Q: What is the target?

A: A bestrophin family protein from Moraxellaceae, possibly just one domain of it.

Q: Here is its sequence: MGFRNNACYDRWWEGRKLWGALIANTRHLSRDSHFLHDDDRRAILVYMLIFVNLFRDRLRHQKLPVERFADYLDIDDKDKDELNTLIRQHINAPQVVLERMQHRLIHAVKSGQISDIIYTSIQRHIIEMGNIQAG

And the starting binder, a nanobody: QVQLVESGGGLVQAGGTLKLSCAASGSISNILKLAWYRQAPGKQRELVASITSGGRTKYADSVKGRFTISKDNAENTLYLRMNSLKPEDTAVYYCKAVDISEIDLIDYWGQGTQVTVSS

Computed backbone of the complex, before any changes:
């Protein structure tokens, strides 16, 4: 294997490690999401799906219609259209998705749905998704 | 895994009313979306109505004002009340449930129930 093959192998291997870390993180988030009321849990999980598929499309250089998942968010059409515009234009959509997940968790803390300790536990998974995206 | 069984189809005269039911094998309170689709002979399957877990509904234009989708979480049942039926509503009606996996969505379909509207 030449020097060029080692660089290609390293990039390929890094992508596979990041994908594996993301999938493991989604399992942790899914488990911890049961602390949330059903509507917040479903929203968090749908945002997770959008994020995962945006990441997968980046790794595979594919443009599958990720905006199809936004139909499953129980939010008004204006907020859906805003998100779909960001996805379609490739403008910071992963970070907007993480922000929307964070807002749902903050609302859950402020309303007394979950404690600040539970919030910190769940938020750790959202932070890790952001770290994986930056890698 | 969710199993869906439709019932309530049949033959009805134009202008009549039918109520379709879709019984689920488990709790529907955690399903992301439930929907009714229909397929007329020689046509593609089309969405009739959908309802989210939070109760937001959507209807095809051809059925707005005539059909009502609803769910009963305690009975694990999805309903479609169909009023003012027209011969054009003749189709096999399918129940659909959408659930979530780690990286995608999973669709569950019923076997369908025939609705026939005579002129």

Where do they meet?

A: Along target helices bearing Arg27, Arg42, Leu49 and Tyr72, and a loop around Asp74. All structures and binding changes here are computed predictions, not measurements. Numbering runs sequentially along each chain, with no antibody scheme.

Q: Substitutions are in the binder, their contact partners are in the target, and the baseline is the best design so far. Ile100 rests against Leu45 and Leu49. How does p.Ile100Tyr rank against the baseline?

A: They look equivalent. Tyrosine touches the same leucines, so its ring apparently adds little.

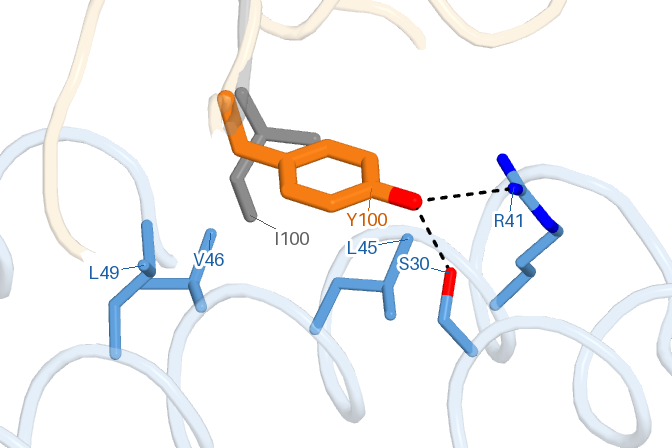
Binder p.Ile100Tyr, old side chain gray and new orange, with target Leu45 and Leu49 in blue. Dashes in these pictures mark polar contacts in a single prediction; some don't hold up in repeat predictions, and the text doesn't count them.

Q: Asn30 hydrogen-bonds to Arg41 and Arg42. Does p.Asn30Arg with p.Ile100Tyr gain affinity?

A: No, predicted affinity is unchanged. Arg30 bonds to His34 instead and Tyr100 to target Ser30, perhaps offsetting the lost bonds.

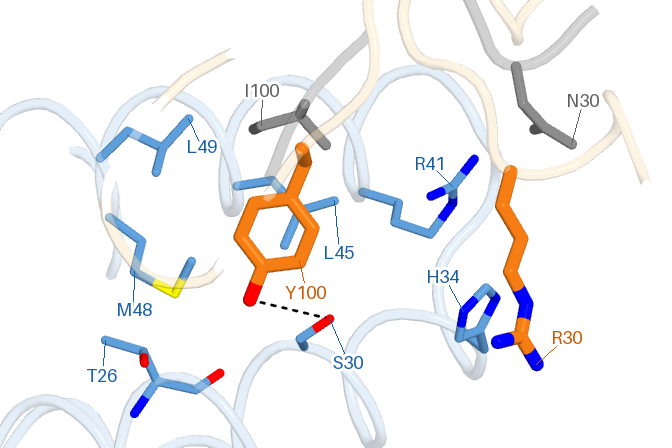
p.Asn30Arg and p.Ile100Tyr with target Ser30, His34 and Arg41.

Q: Ser29 bonds to Arg42, Leu32 touches Arg42, Val46 and Tyr72, and Ile103 meets Trp19, Val52 and Asn53. Do p.Ser29Lys, p.Leu32Val and p.Ile103Arg together strengthen, weaken or preserve binding?

A: They preserve it, by this estimate. Lys29 adds a backbone bond to Arg41, Val32 loses Val46, and Arg103 moves to Ile23, near Arg27. Elsewhere one salt bridge forms and another breaks, so the changes may cancel.

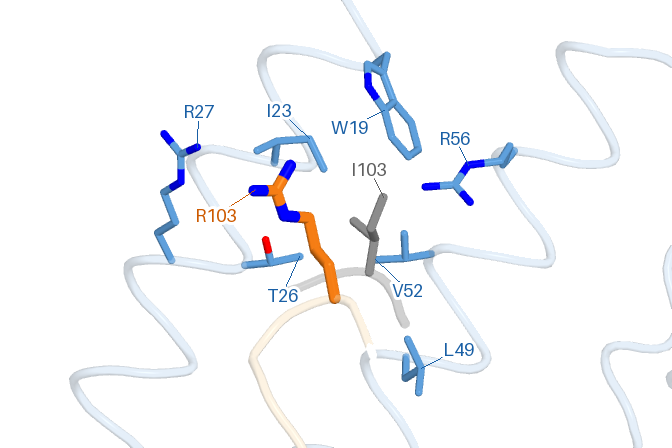
p.Ile103Arg with target Trp19, Ile23 and Arg27.

Q: Leu105 nestles against Leu49, Phe69 and Tyr72. Is p.Leu105Val an improvement when joined by p.Asn30Gly and p.Leu32Tyr, both beside target Arg42?

A: No, a large predicted step backward, with no reliable placement of the binder. Disrupted hydrophobic packing is plausible, but no single substitution can be blamed.

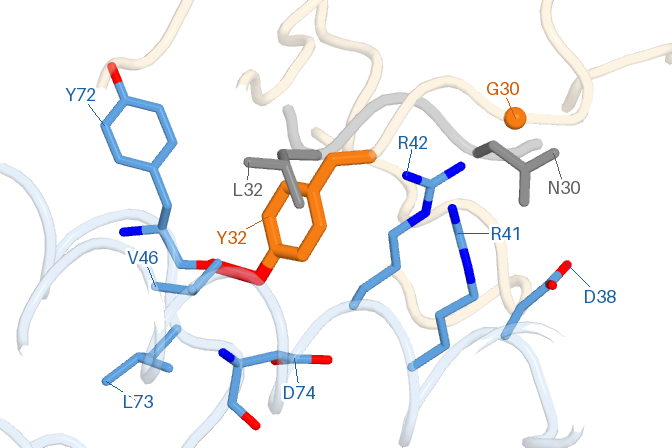
p.Leu32Tyr and p.Asn30Gly with target Arg42 and Tyr72.

Q: Ile31 grazes Arg42, Lys58 lies near Lys80, and Ile103 touches Trp19 and Val52. Do p.Ile31Asp, p.Lys58Thr and p.Ile103Val impair binding?

A: No, modelled binding stays intact. Asp31 and Thr58 make no lasting contact, suggesting peripheral positions, while Val103 keeps Trp19 and the backbone bond to Asn53.

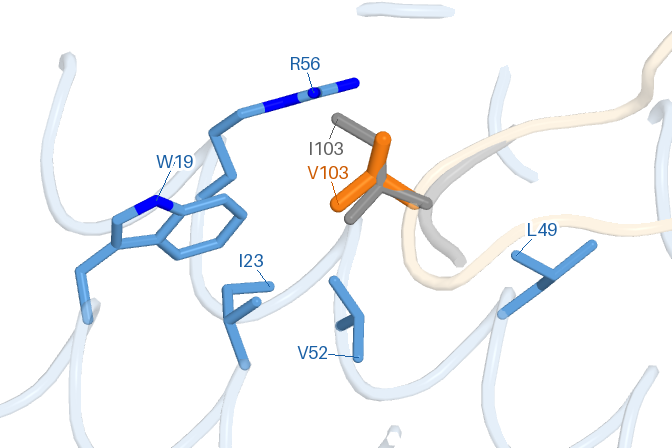
p.Ile103Val with target Trp19 and Val52.

Q: Ser53 hydrogen-bonds to Arg42, and Leu105 occupies the patch around Phe69. Which binds more strongly, the baseline or p.Ser53Thr with p.Leu105Asp?

A: The baseline, by a wide predicted margin. The variant has no dependable pose, possibly because burying a carboxylate among hydrophobic side chains is costly.

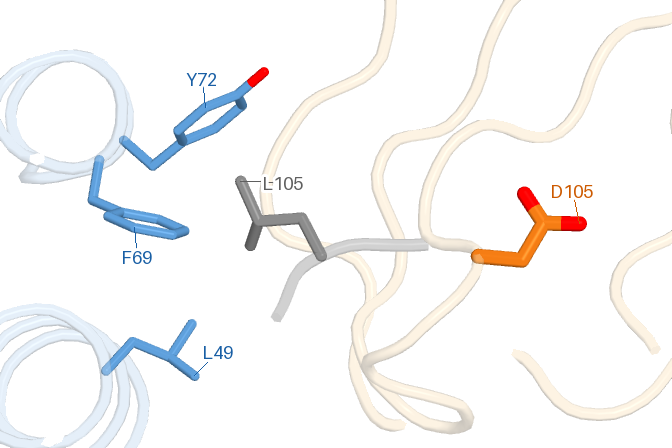
p.Leu105Asp laid onto the earlier design's pose, with target Leu49, Phe69 and Tyr72.

Q: Gly54 brushes Asp74, and Gly55 has no regular partner. Do p.Gly54Ser and p.Gly55Arg, with p.Ser53Thr again, raise affinity?

A: No, computed affinity holds level. Thr53 touches Arg42 without the hydrogen bond, Ser54 skims Asp39 and Asp74, and Arg55 stays free. Threonine being tolerated here points to Asp105 as the previous variant's problem.

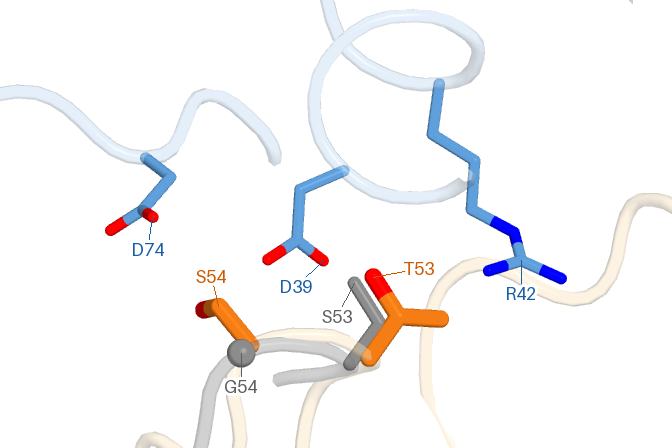
p.Ser53Thr and p.Gly54Ser with target Asp39, Arg42 and Asp74.

Q: Asp104 forms a salt bridge with Arg68. What is your estimate for p.Asp104Glu?

A: It strengthens predicted binding and enters the baseline. Glu104 loses the bridge and only brushes Leu49, while binder Ile103 gains Thr26. The loop may settle differently, but the contacts do not clearly explain the gain.

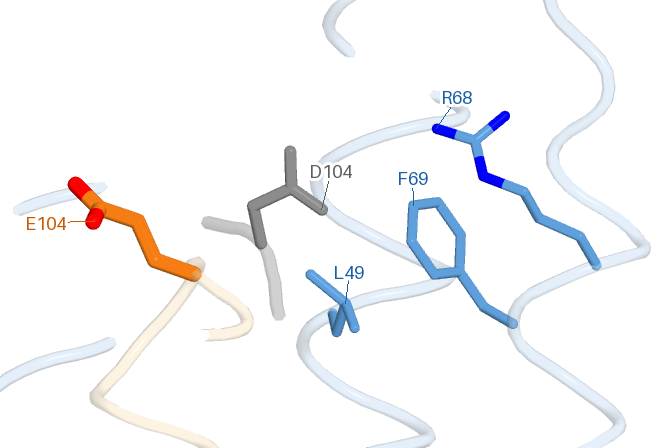
p.Asp104Glu with target Leu49, Arg68 and Phe69.

Q: Leu105 still contacts Leu49, Phe69 and Tyr72. Is p.Leu105Arg predicted to improve on this baseline?

A: No, it is a major setback, leaving the binder's position uncertain. This lone substitution suggests the patch needs a nonpolar partner.

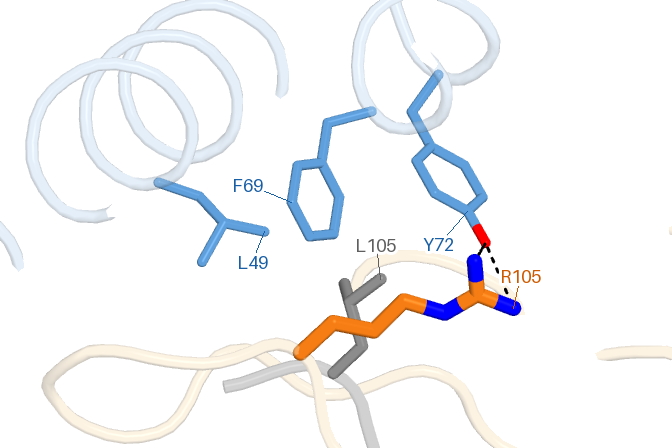
p.Leu105Arg with target Leu49, Phe69 and Tyr72.

Q: Lys33 leans on Tyr72. Does p.Lys33Met impair binding?

A: No, binding is expected to hold, and the baseline stays. Methionine keeps that contact, so the lysine's charge seems dispensable.

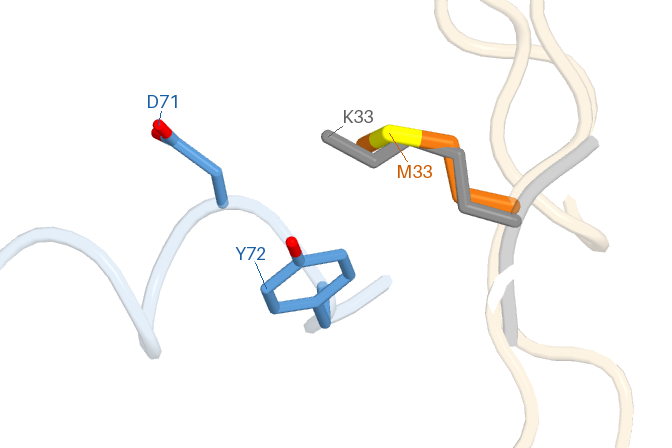
p.Lys33Met with target Asp71 and Tyr72.

Q: Ile100 now touches Leu45, Val46 and Leu49, adjoining Leu105's patch. How does p.Ile100Val with p.Leu105Arg rank?

A: The baseline is predicted to bind far more strongly. The variant cannot be placed reliably, and since Arg105 did that alone, this says little about valine.

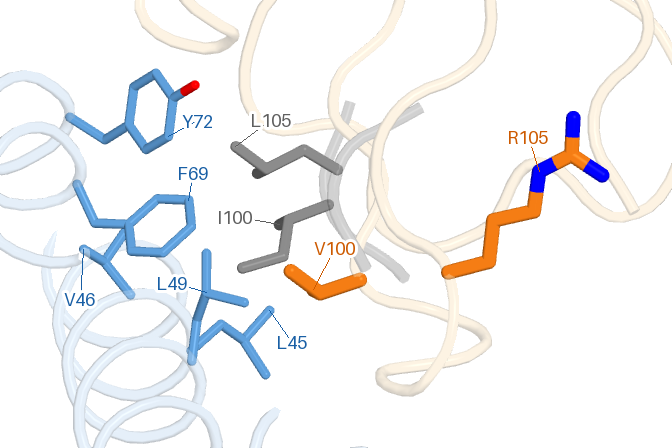
p.Ile100Val and p.Leu105Arg with target Leu45, Leu49 and Phe69.

Q: Ser53 bonds to Arg42 and Asp74, while Ile103 touches Thr26 and Val52. Does p.Ser53Phe with p.Ile103Pro gain affinity?

A: No, predicted affinity falls. Phe53 lies against Asp38 and Arg42 without either hydrogen bond, and Pro103 keeps both partners. Lost bonds, added bulk or a constrained loop could be responsible.

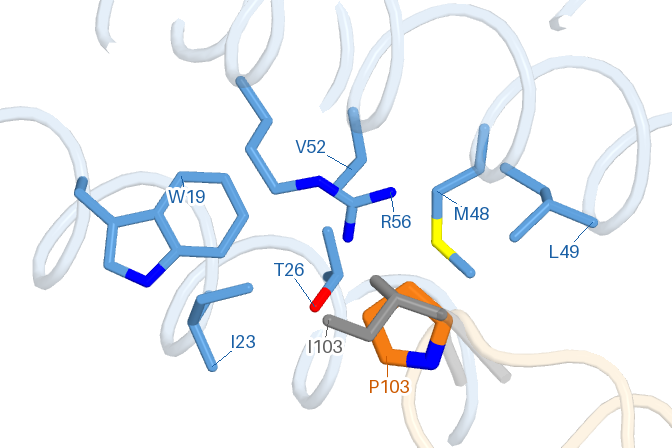
p.Ile103Pro with target Thr26 and Val52.

Q: Asn30 bonds to Arg41, and binder Arg56 engages Ile75, Asp76 and Asp77. Do p.Asn30Asp and p.Arg56Pro strengthen, weaken or preserve binding?

A: They weaken it, as modelled. Asp30 forms a salt bridge with Arg41, but Pro56 disengages, and binder Thr52 and Gly54 lose their bonds to Asp74. Releasing this acidic loop probably outweighs the new bridge.

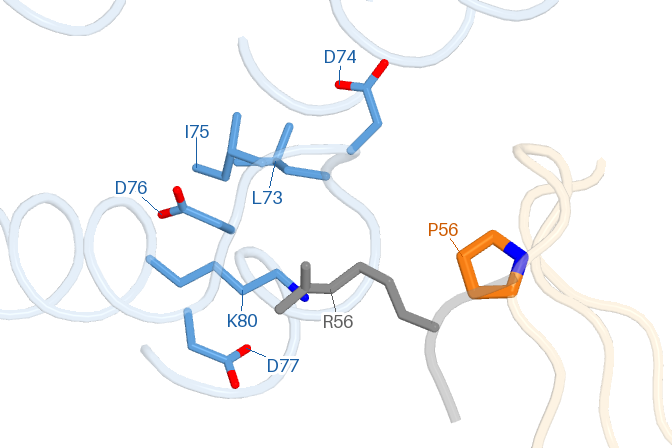
p.Arg56Pro with target Asp74, Ile75, Asp76 and Asp77.

Q: With Ile103 against Thr26 and Val52, is p.Ile103Arg alone an improvement?

A: No, a predicted step backward. Arginine trades those partners for Ile23, and binder Arg56 gains Asp74. Lost packing may matter, though the earlier combination tolerated Arg103, so the cost seems to depend on context.

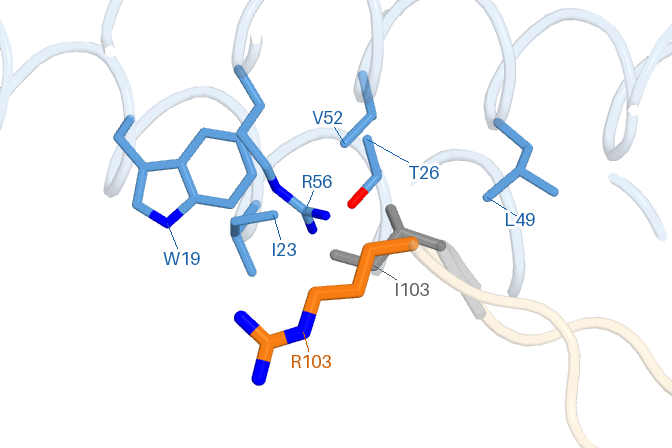
p.Ile103Arg with target Ile23, Thr26 and Val52.

Q: Lys33 touches Tyr72, Ser53 bonds to Arg42 and Asp74, and Ile100 covers Leu45, Val46 and Leu49. Do p.Lys33Met, p.Ser53Gly and p.Ile100Val impair binding?

A: No, predicted binding improves, and all three join the baseline. Met33 adds Asp71, Gly53 only skims its partners, and Val100 keeps Leu49. Binder Ser29 gains a bond to Asp38, while Ile103 loses Thr26. Smaller side chains may ease the fit; Met33 alone was neutral, and the credit cannot be divided further.

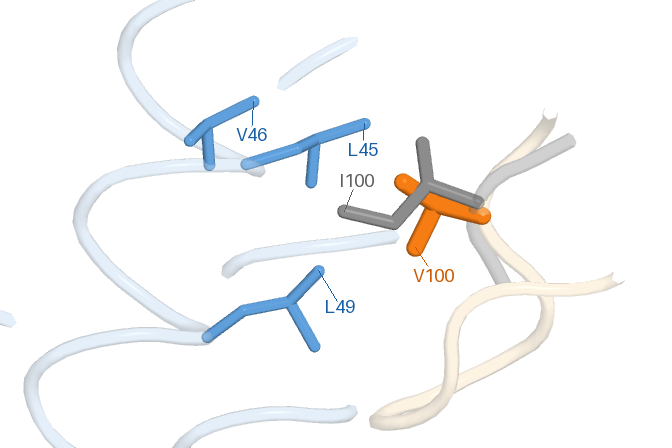
p.Ile100Val with target Leu45, Val46 and Leu49.

Q: Leu32 sits among Arg42, Val46 and Tyr72, Gly53 grazes Arg42 and Asp74, and Gly54's backbone bonds to Asp74. How do p.Leu32Trp, p.Gly53Ala and p.Gly54Leu together rank?

A: Far below the baseline in predicted binding, with no trustworthy pose. All three add bulk, so crowding is a reasonable guess.

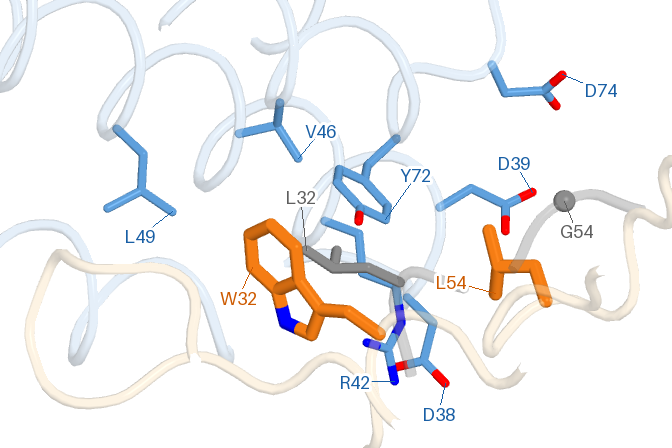
p.Leu32Trp and p.Gly54Leu with target Arg42, Tyr72 and Asp74.

Q: Val98 touches Tyr72, and Glu102 forms a salt bridge with Arg27. Do p.Val98Ala and p.Glu102Asp raise affinity?

A: Yes, computed affinity improves, and both are kept. Ala98 retains Tyr72, while Asp102 keeps the bridge and also rests against Arg27. Shorter side chains may allow a closer approach, though neither is tested alone.

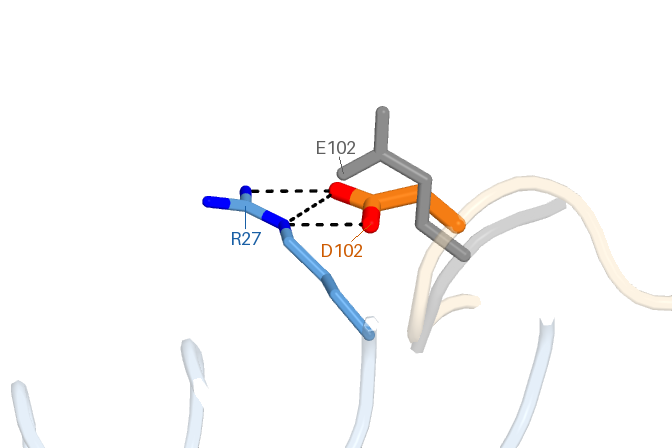
p.Glu102Asp with target Arg27.

Q: Gly53 lightly contacts Arg42 and Asp74. What is your estimate for p.Gly53Gln?

A: It greatly weakens predicted binding. Gln53 presses on Arg42, and binder Ser29 and Asn30 swap their Asp38 bonds for Arg41. The longer side chain may push that neighbouring loop out of place.

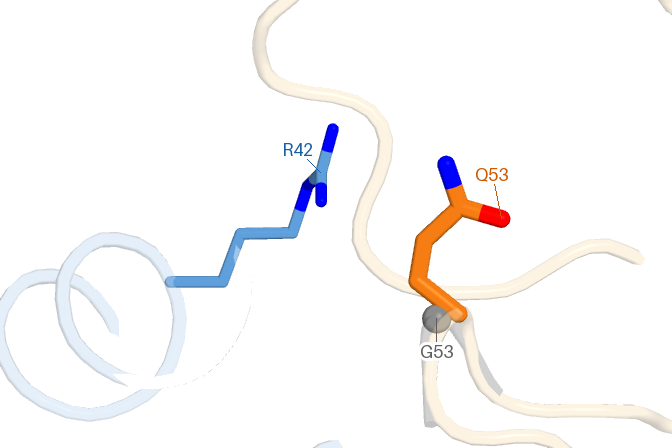
p.Gly53Gln with target Arg42.

Q: Which design is best overall?

A: The one carrying p.Lys33Met, p.Ser53Gly, p.Val98Ala, p.Ile100Val, p.Glu102Asp and p.Asp104Glu. It is predicted to bind far better than the start, with moderate confidence in its interface.

Its sequence is: QVQLVESGGGLVQAGGTLKLSCAASGSISNILMLAWYRQAPGKQRELVASITGGGRTKYADSVKGRFTISKDNAENTLYLRMNSLKPEDTAVYYCKAADVSDIELIDYWGQGTQVTVSS

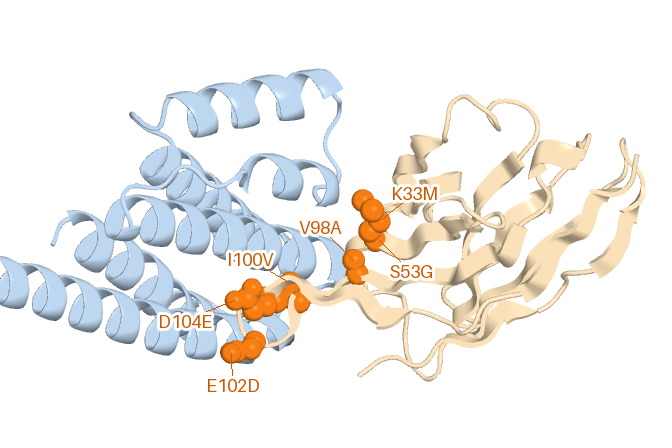
The final complex, target pale blue and binder pale orange, with side chains changed from the start as orange spheres.

Q: What does this target want from a binder?

A: The predictions favor a nonpolar core, with binder Leu32, Met33, Ala98, Val100 and especially Leu105 covering the target surface around Leu49, Phe69 and Tyr72. Polar contacts surround it: binder Asp102 pairs with Arg27, Ser29 and Asn30 bond to Asp38, and Thr52, Gly54 and Arg56 hold the Asp74 loop.

They also favor glutamate at binder position 104, a hydrophobic residue at 103, and compact residues at 53, 98, 100 and 102, although those four gained only in combinations. They argue against charge at 105 and long side chains at 53, and, less certainly, against proline at 56 and large aromatics at 32.